# A nanobody against a DUF3072 protein

The target was a small DUF3072 domain-containing protein from *Pseudolabrys taiwanensis*. Its site was mostly helical, with nonpolar side chains lying among charged ones and a loop at one edge. All structures and effects described here were computed, and may not reflect real binding.

Target sequence: MTTSDSTKGGPDAILSTGADAPMSEDQERTLRELSKDAREPEAFSRALTQTEAARRITVLRAKLKLMSEPPHTA

Starting nanobody: QVQLQESGGGLVQAGGSLRLSCAASGSISSILIMGWYRQAPGKQRELVAHSLSEDVTRYADSVKGRFTISRDNAKNTVYLQMNSLKPEDTAVYYCNALIKDSGGRPGAYWGQGTQVTVSS

Numbering is sequential along each chain, rather than by an antibody scheme, and substitutions always refer to the nanobody. Initially, its CDR1 loop lay against target Val59 and Lys63, CDR2 reached target Arg39, Glu40 and Ala43, and CDR3 covered the stretch from target Ala62 to Met67. This design was the first running best.

## CDR3 and its neighbouring loops

Arg58 to Tyr in CDR2, with Leu98 to Ser in CDR3, lowered predicted affinity. Arg58 had hydrogen-bonded to the backbone of target Arg39, while Leu98 had rested against target Ala62, Lys63, Leu66 and Met67. Serine is too small to cover that surface, but the variant could not be placed reliably, so the cause remained uncertain.

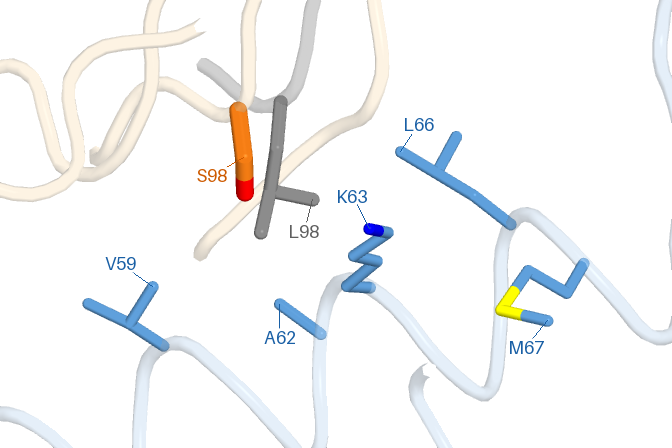
Leu98 to Ser near target Ala62, Lys63, Leu66 and Met67, with the old side chain gray, the new one orange and target residues blue. Only one of the repeated predictions is pictured each time, with dashes for its possible hydrogen bonds; the text goes by what most predictions agree on, which may be fewer bonds.

Ser30 to Asp, Ser53 to Ala, Leu98 to Gln and Pro106 to Leu were together likely to benefit binding. The nanobody shifted, and in CDR1, Asp30 gained a salt bridge to target Arg55 while Ile31 formed a backbone hydrogen bond with it. In CDR3, Leu106 kept proline's contacts with target Ala62 and Leu66 and also reached Lys65, whose long side chain offers nonpolar surface. Gln98 retained only target Leu66, and position 53 in CDR2 still had no steady partner. No substitution could be credited alone, and all four entered the running best.

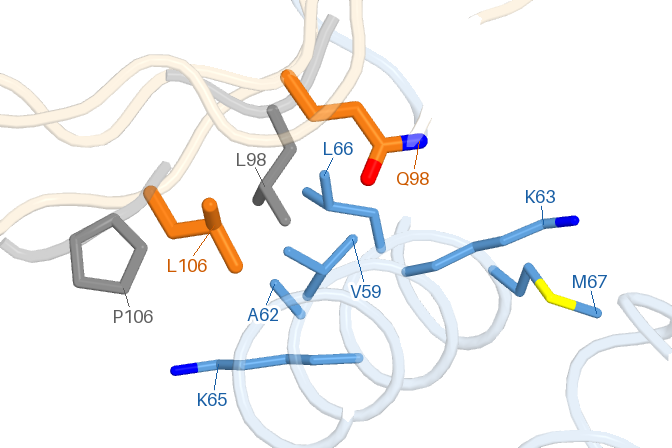
Leu98 to Gln and Pro106 to Leu near target Ala62, Lys63, Lys65 and Leu66.

Asp55 to Gly in CDR2, with Leu106 to Ile, was expected to weaken binding greatly. No dependable pose emerged. Glycine could not keep Asp55's salt bridge to target Arg56, and isoleucine, which branches nearer the backbone than leucine, may have fitted the helix less well.

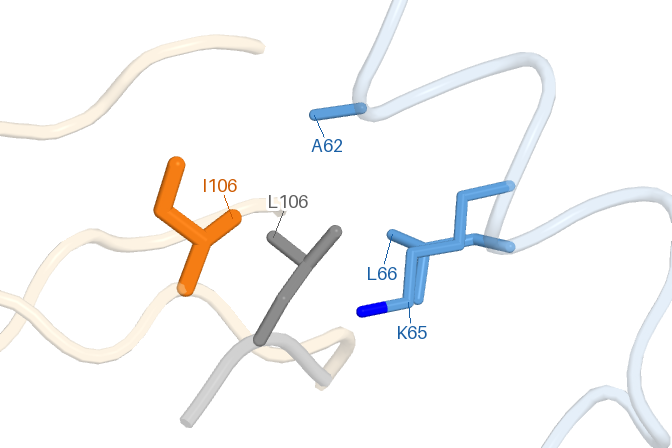
Leu106 to Ile beside target Ala62, Lys65 and Leu66.

## CDR2 and the middle of the site

Following Leu52 to Met, Asp55 to Leu, Ala108 to Ser and Tyr109 to Ile, the target was predicted to be bound less well than by the running best. In a shifted pose, Met52 added target Lys63 to leucine's contacts with Glu40 and Val59. Leu55 traded the salt bridge for packing against target Ala43 and Val59. In CDR3, Ser108 hydrogen-bonded to target Glu69, while position 109 lost target Ala74. The hydrogen bonds from Ile31 to target Arg55 and from His50 to target Glu40 also disappeared. The new contacts apparently did not repay these losses.

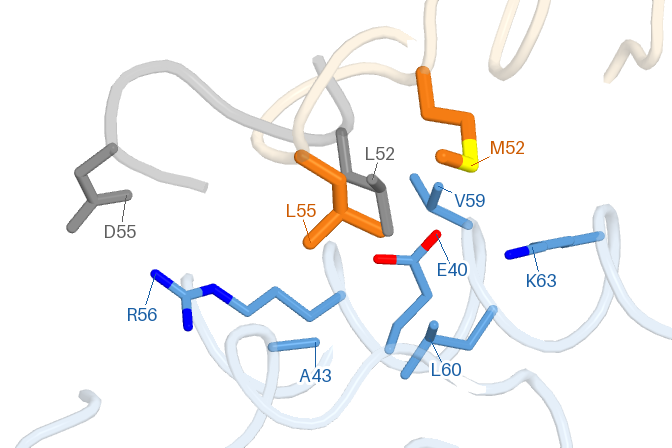
Leu52 to Met and Asp55 to Leu among target Glu40, Ala43, Arg56, Val59 and Lys63.

His50 to Tyr in CDR2, with Gly107 to Ala in CDR3, severely compromised modelled affinity and left the pose uncertain. His50 had hydrogen-bonded to target Glu40, whereas Gly107 had only grazed target Leu66. Tyrosine can also donate a hydrogen bond, but its greater length may have spoiled the geometry.

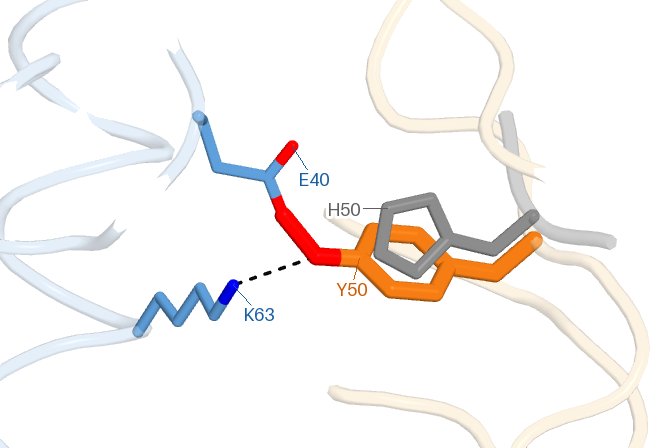
His50 to Tyr near target Glu40 and Lys63.

## The CDR1 and CDR3 contacts

Ile33 to Leu in CDR1, with Tyr109 to Lys, sent predicted affinity sharply down, and no reliable complex was obtained. Ile33 had nestled against target Val59 and Lys63, and Tyr109 against target Ala74. Either the changed branching or the swap of an aromatic ring for a positive charge could have been responsible.

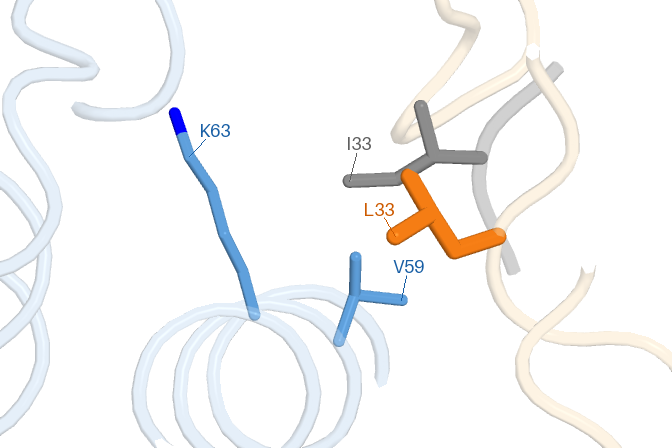
Ile33 to Leu beside target Val59 and Lys63.

Ile31 to Val and Ala108 to Asn were likely to be beneficial relative to the running best. Val31 preserved the backbone hydrogen bond to target Arg55. Ala108 had merely brushed target Leu66 and His72, whereas the larger asparagine settled against Leu66, a possible source of the gain. Both substitutions were carried forward.

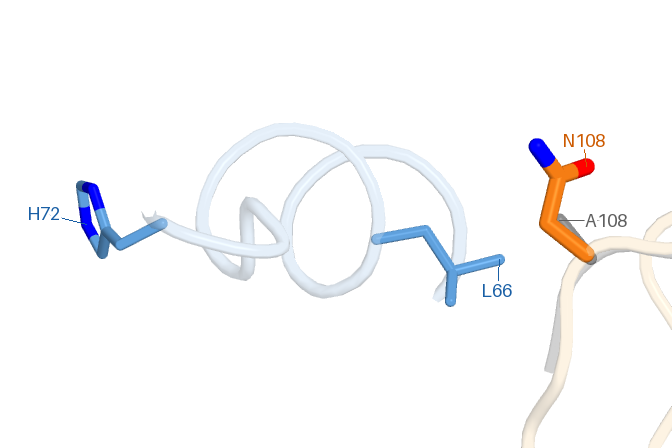
Ala108 to Asn near target Leu66 and His72.

Arg58 to Tyr, with Leu106 to Ala, was expected to weaken binding markedly. The pose was again unresolved. Alanine lacks the reach with which leucine had spanned target Ala62, Lys65 and Leu66, and the arginine that bonded to the target's loop was removed at the same time.

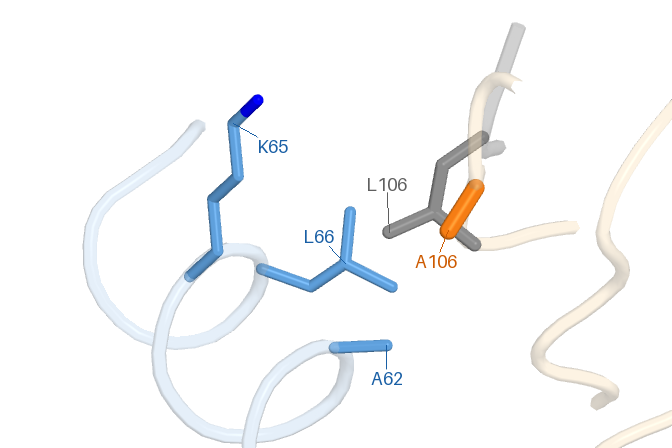
Leu106 to Ala facing target Ala62, Lys65 and Leu66.

After Asp30 to Thr and Gly107 to Ala, modelled binding was poorer than in the running best. Neutral threonine lost the salt bridge to target Arg55, and Ala107, like glycine, scarcely met target Leu66. Val31's backbone hydrogen bond and Asn108's packing vanished too, while Asp55 approached the similarly charged target Glu52. Losing contacts with nothing in return plausibly explained the decline.

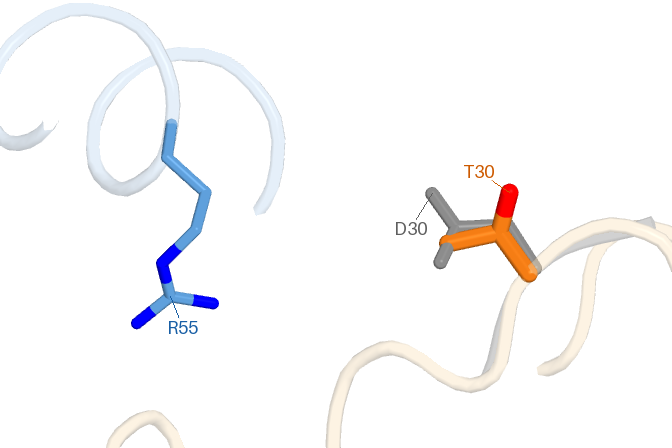
Asp30 to Thr near target Arg55.

## The two ends of the site

Arg58 to Ile and Leu106 to Phe heavily compromised predicted affinity, with no trustworthy pose. Isoleucine's side chain cannot hydrogen-bond to the backbone of target Arg39, and removing the positive charge near target Lys63 did not rescue the design. At the other end, a rigid phenyl ring may have fitted poorly where leucine had lain.

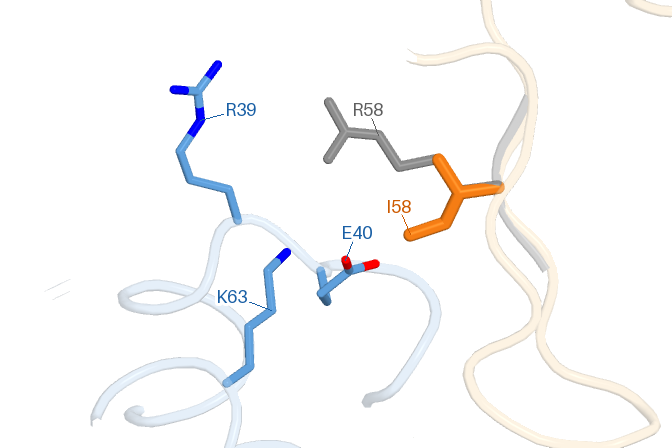
Arg58 to Ile, laid onto the earlier design's pose, near target Arg39, Glu40 and Lys63.

Ala53 to Asp, Thr57 to Ser, Gln98 to Leu and Asn108 to Met together reduced computed affinity. Asp53 gained a salt bridge to target Arg56, but Asp55 lost its own, so the pairing simply moved. Position 57 in CDR2 stayed marginal to target Glu42. Leu98 kept target Leu66 and exchanged Lys63 for Ala62, Met108 moved from target Leu66 to Met67, and Leu106 lost target Lys65. Added hydrophobicity seemed to rearrange the packing without strengthening it.

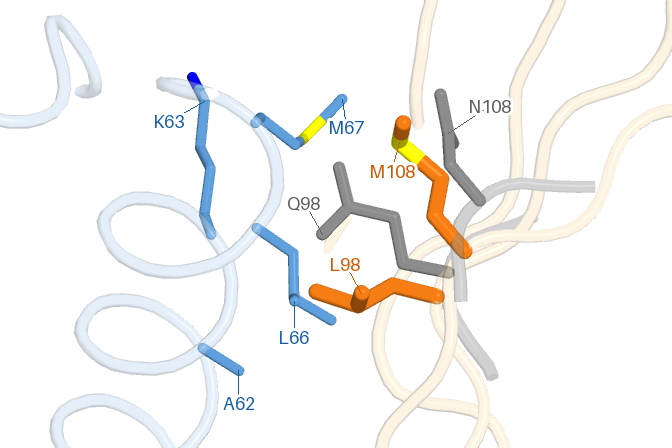
Gln98 to Leu and Asn108 to Met near target Ala62, Lys63, Leu66 and Met67.

Val31 to Gln and Leu106 to Asp were likely to be highly detrimental to binding. Position 31 lost its backbone hydrogen bond to target Arg55. Asp106 hardly reached target Ala62 and Leu66 and formed no salt bridge with Lys65, and Asn108 also came away from target Leu66. A short, charged side chain appeared ill suited to this largely nonpolar patch.

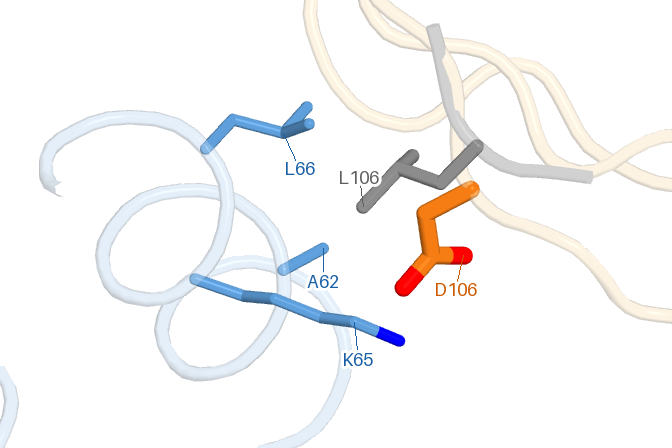
Leu106 to Asp beside target Ala62, Lys65 and Leu66.

## The surface around target Val59

Leu32 to Arg in CDR1, with Leu106 back to Pro, was expected to weaken binding substantially. The complex could not be modelled with confidence. Leu32 had lain on target Val59, so arginine would have brought a positive charge to a nonpolar spot on an already basic helix. Proline may also have given up leucine's reach.

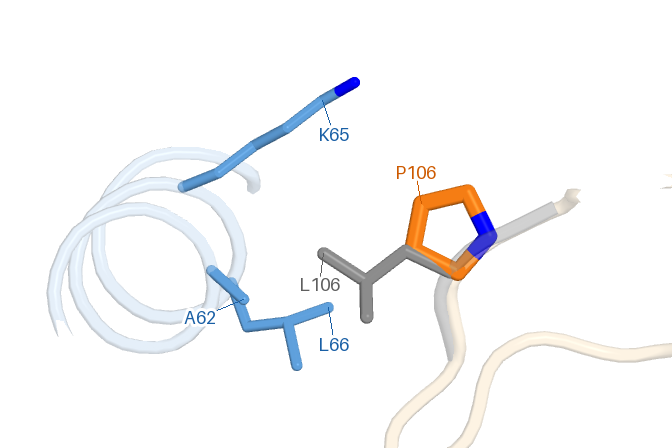
Leu106 to Pro, laid onto the earlier design's pose, near target Ala62, Lys65 and Leu66.

Following Leu52 to Phe and Leu106 to Pro, the target was predicted to be bound far less well. Phe52 kept target Val59 and Leu60 and gained Ala43 and Arg56, but lost Glu40, while neighbouring Val56 parted from target Ala43. Pro106 touched only target Ala62. Uncovering target Lys65 and Leu66 probably contributed, although the ring's effect was not isolated.

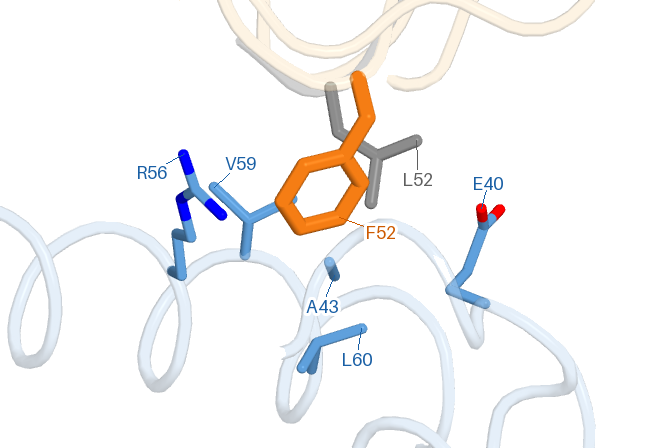
Leu52 to Phe among target Glu40, Ala43, Arg56, Val59 and Leu60.

Leu32 to Tyr and Gly107 to Ala boosted predicted affinity. Where leucine had met only target Val59, the broad ring covered Thr58, Val59 and Ala62. Ala107 still just skimmed target Leu66. Target Arg55 lost its bonds to Asp30 and Val31 but gained a backbone hydrogen bond with Leu52. Asn108 left target Leu66, and like charges drew together: Asp55 with target Glu52, and framework Arg71 with target Arg55. Wider packing by tyrosine may have outweighed these costs. Both substitutions joined the running best.

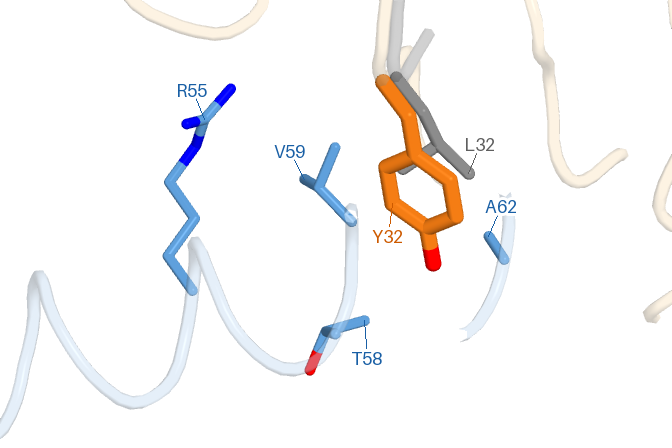
Leu32 to Tyr near target Arg55, Thr58, Val59 and Ala62.

Tyr32 to Met and Thr57 to Tyr brought computed affinity down. Met32 kept target Val59 and Ala62 but lost Thr58, and Tyr57 gained only a glancing contact with target Glu42. Leu52 lost its backbone hydrogen bond, and both it and Val56 left target Ala43. Asp30 and Val31 regained their bonds to target Arg55, which suggested that these mattered less than the arrangement seen with Tyr32.

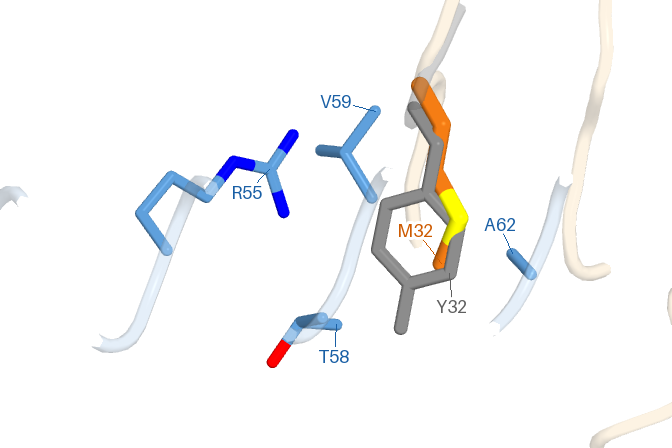
Tyr32 to Met near target Arg55, Thr58, Val59 and Ala62.

## What the target favors

The best design overall carried Asp30, Val31, Tyr32, Ala53, Gln98, Leu106, Ala107 and Asn108. It was predicted to bind far better than the starting nanobody, with a confidently modelled interface.

Best design: QVQLQESGGGLVQAGGSLRLSCAASGSISDVYIMGWYRQAPGKQRELVAHSLAEDVTRYADSVKGRFTISRDNAKNTVYLQMNSLKPEDTAVYYCNAQIKDSGGRLANYWGQGTQVTVSS

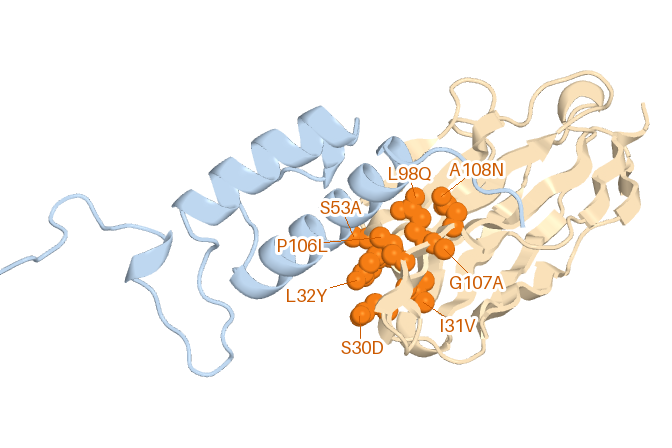
The whole final complex, with the target pale blue, the nanobody pale orange and side chains that differ from the start as orange spheres.

The predictions favored nonpolar cover along the target's helix: an aromatic ring at nanobody position 32 over target Thr58, Val59 and Ala62, with Ile33 and Leu52 also meeting Val59. Further along, they favored leucine at 106 across target Ala62, Lys65 and Leu66, with glutamine tolerated at 98.

They also favored keeping the polar anchors of CDR2: His50 for target Glu40, Asp55 for target Arg56, and Arg58 for the backbone of target Arg39. Target Arg55 made a backbone hydrogen bond with the nanobody in every improved design, but its salt bridge to Asp30 appeared dispensable.

Because substitutions always came in groups, these preferences are inferences. The predictions argued against replacing the CDR2 anchors, putting a charge at 32 or 106, or exchanging Leu106 for a smaller, bulkier or differently branched side chain.